The target was an HPt domain-containing protein from Ruegeria profundi, possibly a single domain of it, with the sequence: MADLPLDADIFDTLQDTMGEGFVEDLVNTFLEEAPGLIKEMKAAMVVGDADKFRRGAHSLKSNANVFGATDLAKQARQLELGGLNSDNGPQIEALEDRYAEASAALIEWRDG

The starting binder was an antibody Fv with the sequence: VH: DVKLQESGGGSVKLGGSLKLSCVVSGFRFRYFDLSWVRQTPEKRLELVAVIKAGRSRTYYPDNVKGRFTISRDNAENTLYLQMSSLKSEDTALYYCARLNPVSRSLDYWGQGTSVTVSS VL: DIQLTQSPASLAVSLGQRATISCRASQSVSSSIYSGMHWYQHKPGQPPKLLIKYTAFLASGVPARFSGSGSGTDFTLNIHPVEEEDTATYYCQHSRGSLITFGGGTKLEIK

Backbone model:
Amino acid sequence: MADLPLDADIFDTLQDTMGEGFVEDLVNTFLEEAPGLIKEMKAAMVVGDADKFRRGAHSLKSNANVFGATDLAKQARQLELGGLNSDNGPQIEALEDRYAEASAALIEWRDG
Amino acid sequence: DVKLQESGGGSVKLGGSLKLSCVVSGFRFRYFDLSWVRQTPEKRLELVAVIKAGRSRTYYPDNVKGRFTISRDNAENTLYLQMSSLKSEDTALYYCARLNPVSRSLDYWGQGTSVTVSS
Amino acid sequence: DIQLTQSPASLAVSLGQRATISCRASQSVSSSIYSGMHWYQHKPGQPPKLLIKYTAFLASGVPARFSGSGSGTDFTLNIHPVEEEDTATYYCQHSRGSLITFGGGTKLEIK
Repeated sequence: MADLPLDADIFDTLQDTMGEGFVEDLVNTFLEEAPGLIKEMKAAMVVGDADKFRRGAHSLKSNANVFGATDLAKQARQLELGGLNSDNGPQIEALEDRYAEASAALIEWRDG
Repeated sequence: DVKLQESGGGSVKLGGSLKLSCVVSGFRFRYFDLSWVRQTPEKRLELVAVIKAGRSRTYYPDNVKGRFTISRDNAENTLYLQMSSLKSEDTALYYCARLNPVSRSLDYWGQGTSVTVSS
Repeated sequence: DIQLTQSPASLAVSLGQRATISCRASQSVSSSIYSGMHWYQHKPGQPPKLLIKYTAFLASGVPARFSGSGSGTDFTLNIHPVEEEDTATYYCQHSRGSLITFGGGTKLEIK
């Protein structure tokens, strides 16, 4: 049994509203930029930059919601709301896993 | 908890074949890139193969290309390595490992399965 | 292809002292947000364990006595203070796409 990384209603509505070509452009931009947001959050953790950490989490949350990547958005929201704290290491690792799931599903859609 | 468990190792003669398996639990297997890495008797770590999520594209270094095939069964959460035309330099402890999508580090490893190639 | 050269090949350090392990890349390691030097600890009878990613970022559960640094072609792993349980072989690793390259390993022993 597998939970789906993208909410089908949200993702299908995005396609119906914006068109498949535009959604492909959004997916390509997301795949190119999202790993950088995660790395920037990690860098902010190292230097203690709480605002940069929160902004990276907010951006990732907002982008994930566009595609219906709700598990990824939920993890990013947890980081945005919680800010810098002693649990950030495991939280970032979970975020990376949710990103892998969402990105793989988006790639399957784009290339299929 | 994440678990990767290799099996299928053993002794095989030069030119022979062997198929390794790695059963995975604790993460959504279908969505992650996976790899085989081996440790030689000289304690060197070497990439053997990578299989990507999604389209299951593969990568092989030159020394195994054409002889080894990495594959995956997403329904059974199992990674495979088919080895053929085995050489003495293929003697090693073979690990399966998960590739982190952001850092491209190997964040989870199995216990390894031993392959000995003898004349 | 990037080659990674670790030094020394083996190192014996007194309990409580500092261990320093070097990894030199044959080409400059990209400053890409996905690159940098990763480090693994491999104890006999156990799988390799990721210690450090992106040159300096500690993996979850790794003690603060481990640290990494470097840029360009020169990278280091430091262990201070060294503990009995740190007896292991340490490997550096870099990824460029699907090309995953390891250093030759450094065996650390506690005197």

The site was mostly helical. It included a stretch from Pro35 to Val47, containing Lys39 and Lys42, and an acid-rich stretch from Glu93 to Glu108, with Asp71 and the loop residue Pro5 also contributing. Binder residues are labeled VH or VL and numbered sequentially along each chain; unlabeled residues belong to the target. All structures were predicted, and every statement about binding derives from computed assessments of their interfaces rather than from measurement. Each variant was compared with the parent sequence, the best design up to that point.

VL p.Ile33Tyr, in CDR-L1, left predicted binding essentially unchanged and was not retained. The isoleucine had made a backbone hydrogen bond to Lys39, whereas the tyrosine lay against Ala43 and Val47. The new nonpolar contact may simply have offset the lost bond.

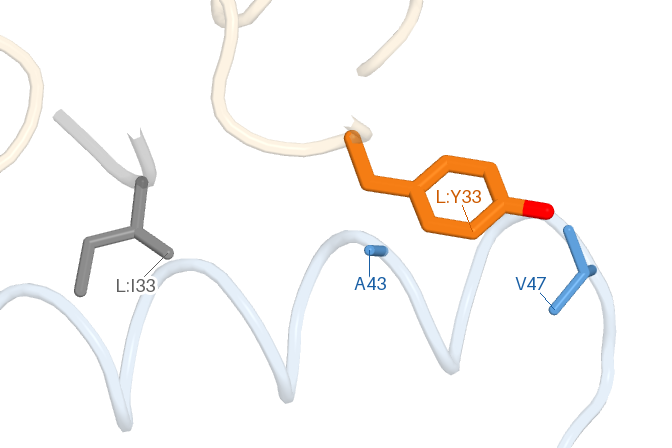
VL p.Ile33Tyr is shown near Ala43 and Val47, with the earlier binder laid onto the new pose, the old side chain gray, the new one orange and target residues blue. Throughout, dashed lines are the polar contacts of just the one model drawn; only those that persist from model to model count as bonds in the text.

VH p.Tyr31Asn/VL p.Tyr34His was far less likely to bind, by the model, and could not be placed reliably on the target. VH Tyr31 in CDR-H1 had covered Pro5, Glu101 and Ala104, and VL Tyr34 in CDR-L1 had rested on Pro35. Smaller, more polar side chains probably supplied too little packing surface, although the two effects were not separated.

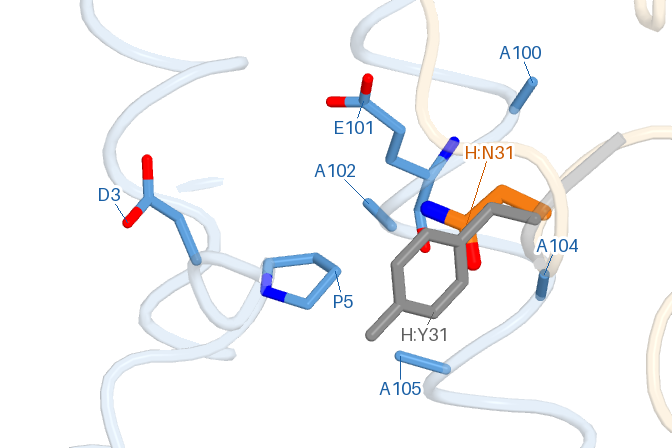
VH p.Tyr31Asn is laid onto the earlier pose, near Pro5, Glu101 and Ala104.

VH p.Arg28Gln was computed to be strongly unfavorable, and no dependable complex was obtained. This CDR-H1 arginine had formed salt bridges with Asp71 and Glu101. Neutral glutamine cannot form them, and their loss apparently outweighed any relief of repulsion from nearby Arg98.

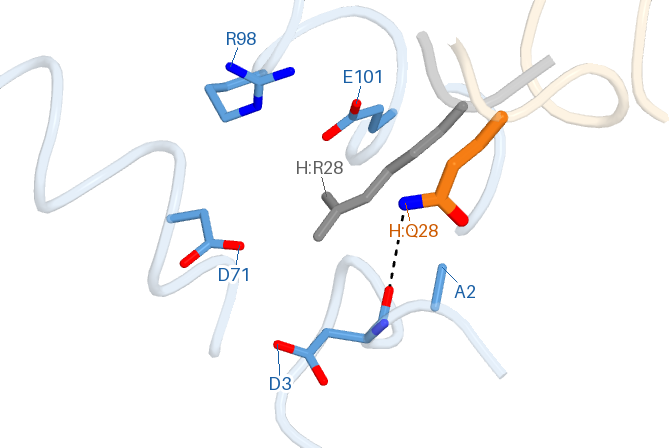
VH p.Arg28Gln is shown with Asp71, Arg98 and Glu101.

VH p.Asn100Tyr, in CDR-H3, was a much poorer predicted binder, also without a well-defined pose. The asparagine had hydrogen-bonded to Glu96. A bulky ring probably could not reproduce that short polar contact in the space available.

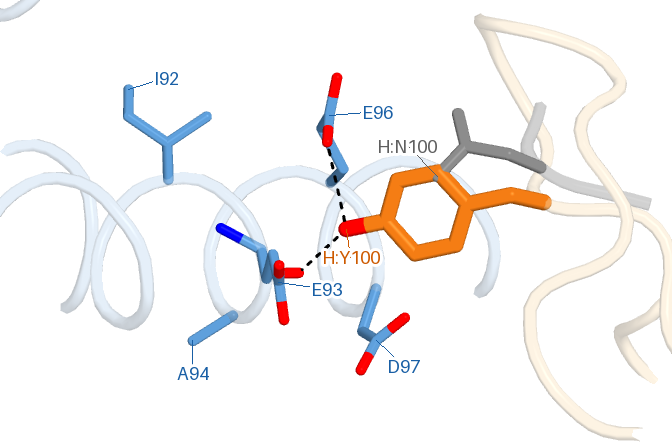
VH p.Asn100Tyr is shown with Glu93, Glu96 and Asp97.

VH p.Leu106Phe/VL p.Ala56Val was predicted to bind more tightly and became the parent sequence. VH position 106, in CDR-H3, had no consistent target contact before or after. In CDR-L2, VL Val56 grazed Val46, where the alanine had made no stable contact, and VL Tyr34 gained packing against Lys39. These small changes suggested an indirect adjustment of the loops, but neither substitution could be credited alone.

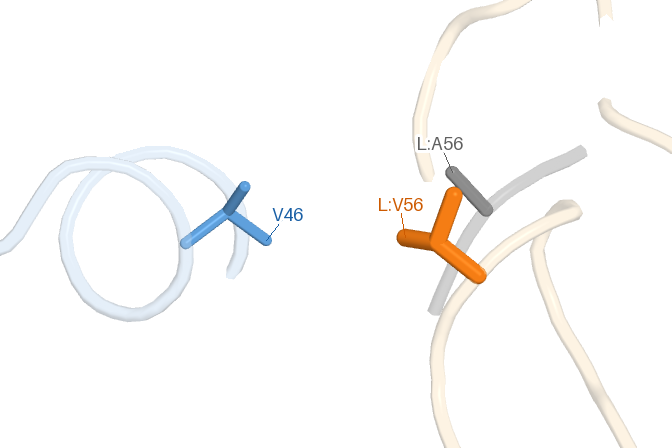
VL p.Ala56Val is shown beside Val46.

VL p.Tyr34Phe/p.Phe57Ile scored far below the parent sequence in predicted binding. The ring at VL position 34 shifted from Gly36 and Lys39 to Lys39 and Glu40. In CDR-L2, VL Ile57 met Lys42 and Val46, whereas the phenylalanine had lain on Met45. VH Arg55 also gained a salt bridge with Asp111. The interface had rearranged, but these contacts did not account for so large a decline.

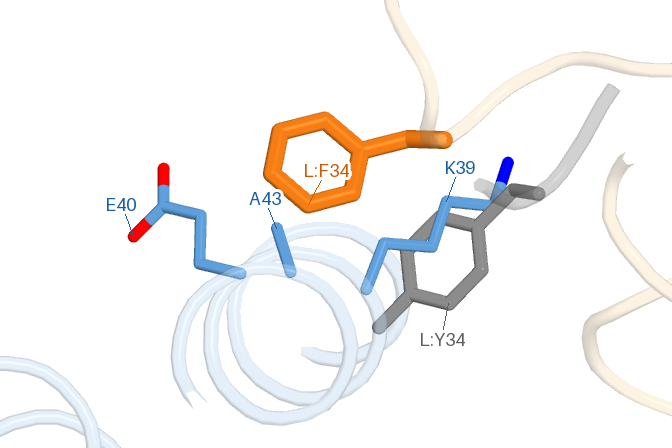
VL p.Tyr34Phe is shown with Lys39, Glu40 and Ala43, with the earlier binder laid onto the new pose.

VH p.Arg55Ser, in CDR-H2, was computed to be neutral and was not kept. The arginine had no persistent contact in this parent sequence, and the serine only brushed Ile107 and Asp111, consistent with a peripheral position.

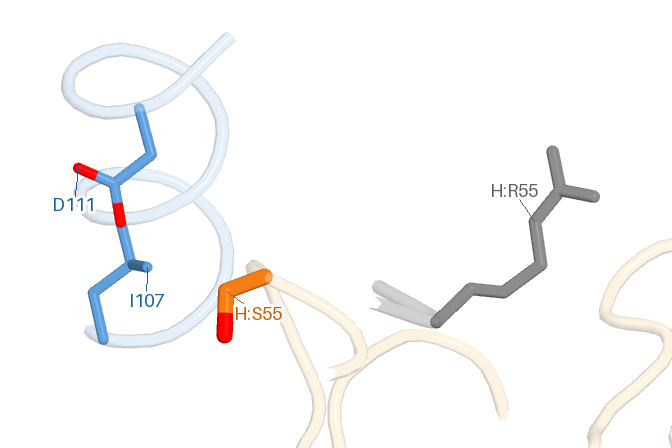
VH p.Arg55Ser is shown near Ile107 and Asp111, with the earlier binder laid onto the new pose.

VH p.Phe32Gly/VL p.Ser60Arg was predicted to bind much more weakly, and its placement was uncertain. VH Phe32 in CDR-H1 had stacked against Asp97, Ala100 and Glu101, while VL Ser60 in CDR-L2 had made hydrogen bonds to Glu93, one involving backbone. Glycine removed the ring, and arginine, despite its complementary charge, may have been too long for the serine's close contact. Either could have caused the loss.

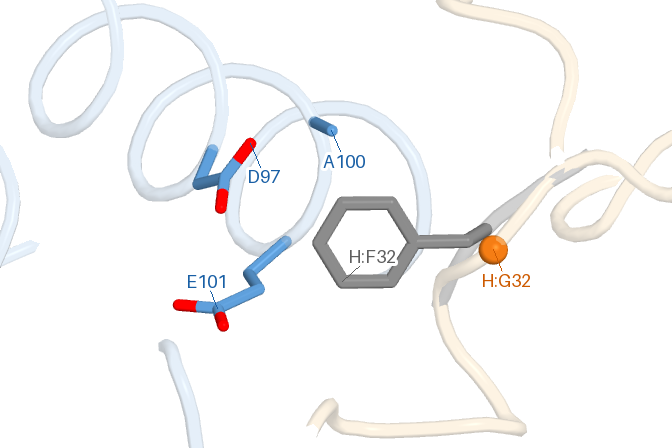
VH p.Phe32Gly is laid onto the earlier pose, beside Asp97, Ala100 and Glu101.

VH p.Pro101Ala/p.Val102Ile/VL p.Thr55Ala was a better predicted binder and was carried forward. In CDR-H3, VH Ala101 preserved the proline's contact with Ala100. VH Ile102 kept the valine's contacts with Ile38, Glu96 and Tyr99 and also reached Lys39. VL position 55 remained out of steady contact, while VL Tyr34 acquired a hydrogen bond to Lys39. Fuller packing between the helices by the longer isoleucine was a plausible contributor, but it was not tested alone.

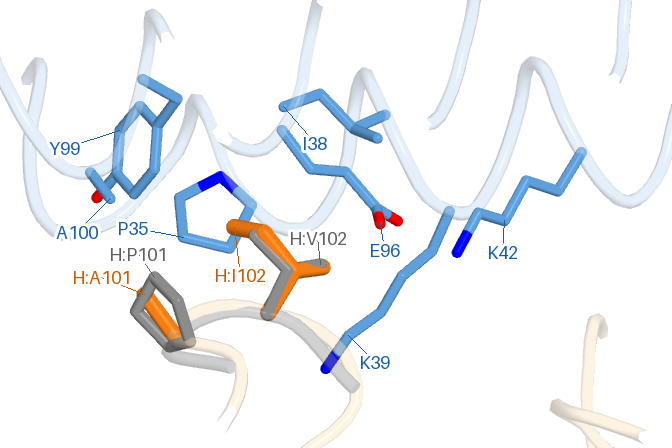
VH p.Pro101Ala/p.Val102Ile is shown with Ile38, Lys39, Glu96, Tyr99 and Ala100.

On this new background, VH p.Arg55Ser scored level with the parent sequence in predicted binding and was set aside. The arginine's packing against Asp111 gave way to slight contacts with Ile107 and Asp111, and VL Ile33 settled against Lys39. The arginine's contact appeared to be worth little.

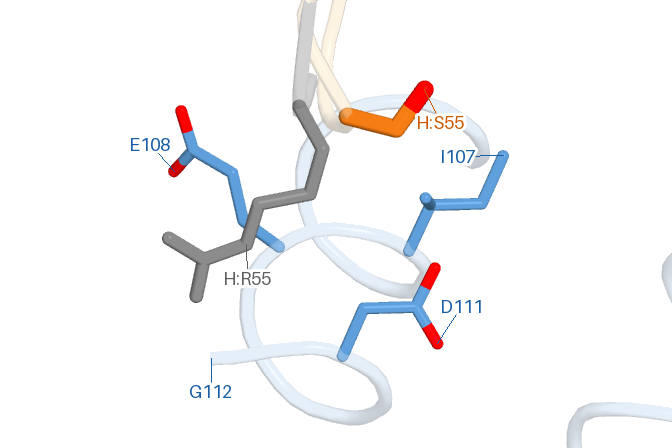
VH p.Arg55Ser is shown with Ile107, Glu108, Asp111 and Gly112.

VL p.Gly36Glu, in CDR-L1, was more likely to bind, by the model, and was adopted. The glycine had made no regular contact, whereas the glutamate came just within reach of Lys39. No salt bridge was seen in this structure, but attraction between the opposite charges may have helped.

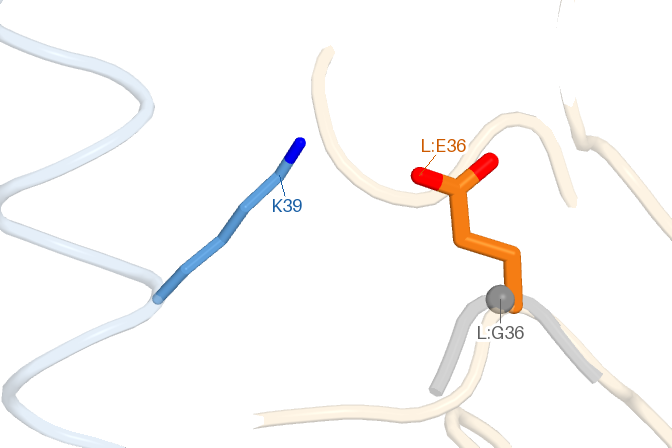
VL p.Gly36Glu is shown near Lys39.

VL p.Tyr34Leu was computed to be favorable and entered the parent sequence. The tyrosine had both packed against and hydrogen-bonded to Lys39. Leucine gave up that bond but contacted Lys39, Lys42 and Ala43. Alongside it, VL Glu36 formed a salt bridge with Lys39, and VL Ile33 moved from Glu40 to Ala43 and Val46, while the framework residue VL Lys53 lost its salt bridge with Glu96. The branched aliphatic side chain probably let CDR-L1 fit better along the helix, where the lysine stems offer nonpolar surface. The variants with histidine or phenylalanine here had carried other substitutions, so they were not direct comparisons.

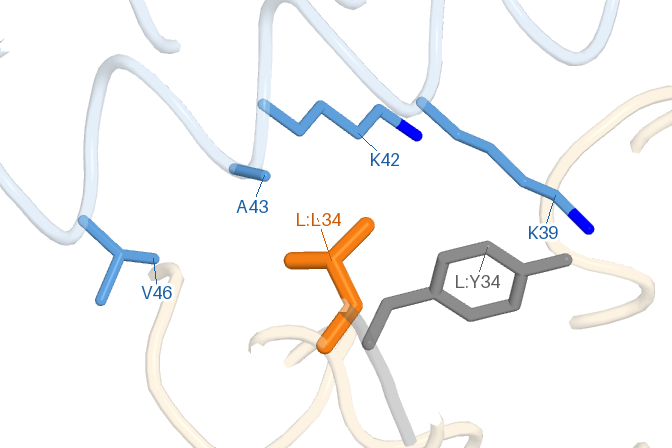
VL p.Tyr34Leu is shown with Lys39, Lys42, Ala43 and Val46.

VH p.Ser56Gly/VL p.Phe57Ile/p.Ala59Val was about as likely to bind as the parent sequence, by the model, and was not retained. VH position 56 in CDR-H2 still had no stable contact, and VL position 59 in CDR-L2 still only skimmed Glu93. VL Ile57 met the same residues as the phenylalanine: Lys42, Met45 and Val46. VL Lys53 switched its salt bridge from Glu93 to Glu96, and VL Val56 replaced VL Ile33 against Val46. On this background, an aliphatic residue appeared sufficient at VL position 57.

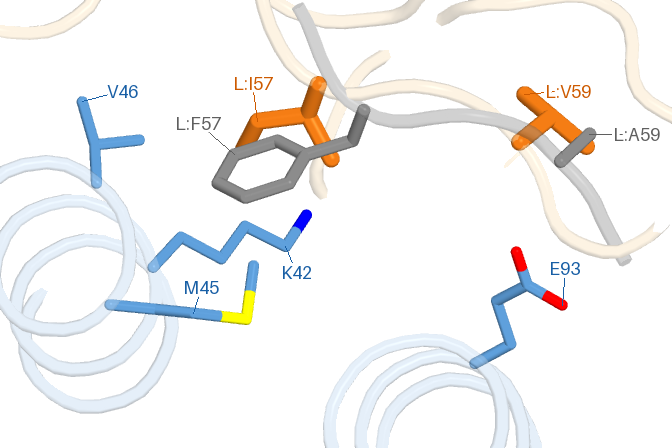
VL p.Phe57Ile/p.Ala59Val is shown with Lys42, Met45, Val46 and Glu93.

VH p.Tyr31Gly/p.Gly54Thr/VL p.Phe57Trp was a far poorer predicted binder and yielded no trustworthy pose. It removed the VH Tyr31 ring from Pro5, Glu101, Ala104 and Ala105. It also added bulk where VH Gly54 in CDR-H2 had approached Ala104, Ile107 and Glu108, and where VL Phe57 had covered Lys42, Met45 and Val46. Both variants lacking VH Tyr31 thus fared badly, which implicated that ring without isolating it.

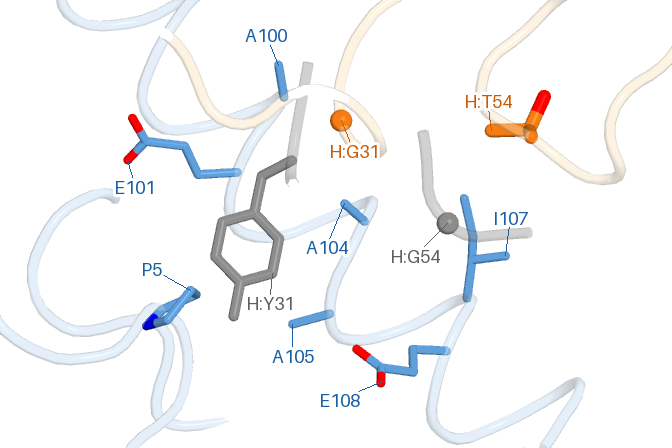
VH p.Tyr31Gly/p.Gly54Thr is shown with Pro5, Glu101, Ala104, Ala105, Ile107 and Glu108.

VH p.Ser103Glu, in CDR-H3, made little difference to predicted binding and was not taken forward. The serine had only grazed Lys42. The glutamate formed a salt bridge with it but also lay against the like-charged Glu96, with which VH Ile102 lost contact. VH Arg55 gained contact with Ile107. Attraction and repulsion probably canceled.

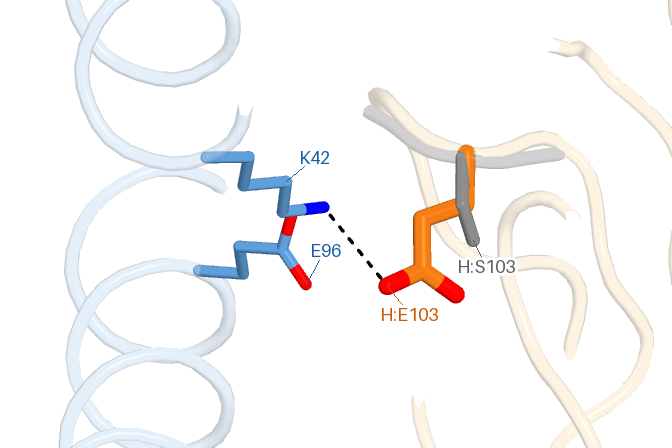
VH p.Ser103Glu is shown with Lys42 and Glu96.

VH p.Arg55Ser was again computed to be neutral, and the parent sequence stood. A marginal contact with Gly112 was exchanged for marginal ones with Ile107 and Asp111, while VH Arg28 lost its packing against Asp3 and its proximity to Arg98. The result supported a minor role for VH position 55.

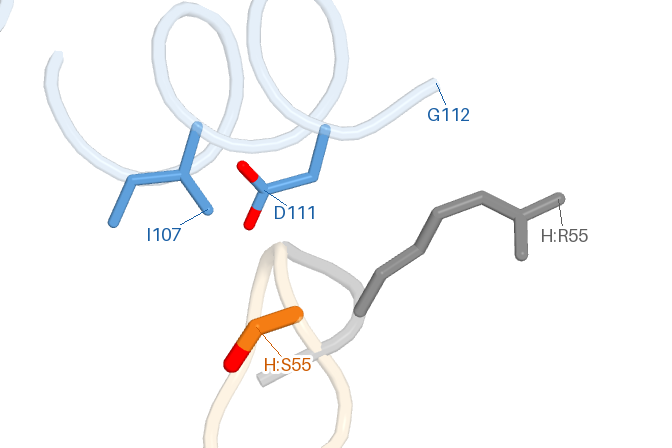
VH p.Arg55Ser is shown with Ile107, Asp111 and Gly112.

The best design overall carried VH p.Pro101Ala/p.Val102Ile/p.Leu106Phe and VL p.Tyr34Leu/p.Gly36Glu/p.Thr55Ala/p.Ala56Val. It was predicted to bind far more tightly than the starting Fv, with a confidently modeled interface, and had the sequence: VH: DVKLQESGGGSVKLGGSLKLSCVVSGFRFRYFDLSWVRQTPEKRLELVAVIKAGRSRTYYPDNVKGRFTISRDNAENTLYLQMSSLKSEDTALYYCARLNAISRSFDYWGQGTSVTVSS VL: DIQLTQSPASLAVSLGQRATISCRASQSVSSSILSEMHWYQHKPGQPPKLLIKYAVFLASGVPARFSGSGSGTDFTLNIHPVEEEDTATYYCQHSRGSLITFGGGTKLEIK

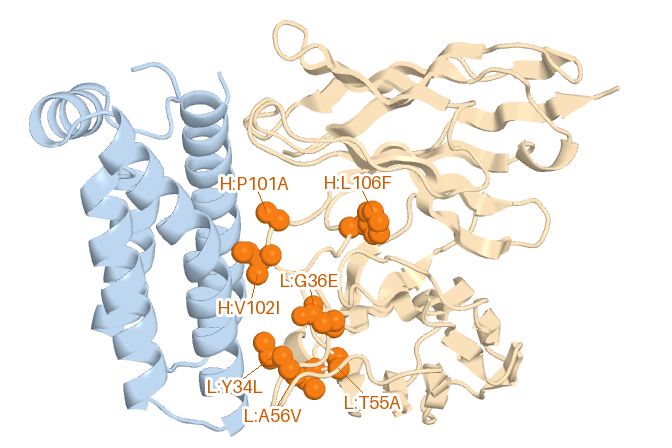
The whole final complex is shown with the target pale blue, the binder pale orange and side chains that differ from the start as orange spheres.

Along the acidic side of the site, the predictions favored a positive charge at VH Arg28, facing Asp71 and Glu101, and a compact hydrogen-bond donor at VH Asn100, facing Glu96. Single substitutions at either position were strongly unfavorable in the model. Salt bridges from VH Arg30 to Glu108 and VH Arg98 to Asp97 persisted but were not tested. Evidence from combined substitutions supported aromatic rings at VH positions 31 and 32, a small polar residue at VL position 60 beside Glu93, and isoleucine at VH position 102 between Ile38 and Tyr99.

Along the helix from Lys39 to Val47, the predictions favored leucine at VL position 34 and a negative charge at VL position 36 beside Lys39, with nonpolar residues at VL positions 33 and 57 covering Ala43, Met45, Val46 and Val47. They argued against neutralizing VH Arg28, placing a bulky ring at VH position 100 or removing the CDR-H1 rings. Replacing peripheral VH Arg55 with serine brought no predicted gain, and neither did an acid at VH position 103, where pairing with Lys42 also meant approaching Glu96.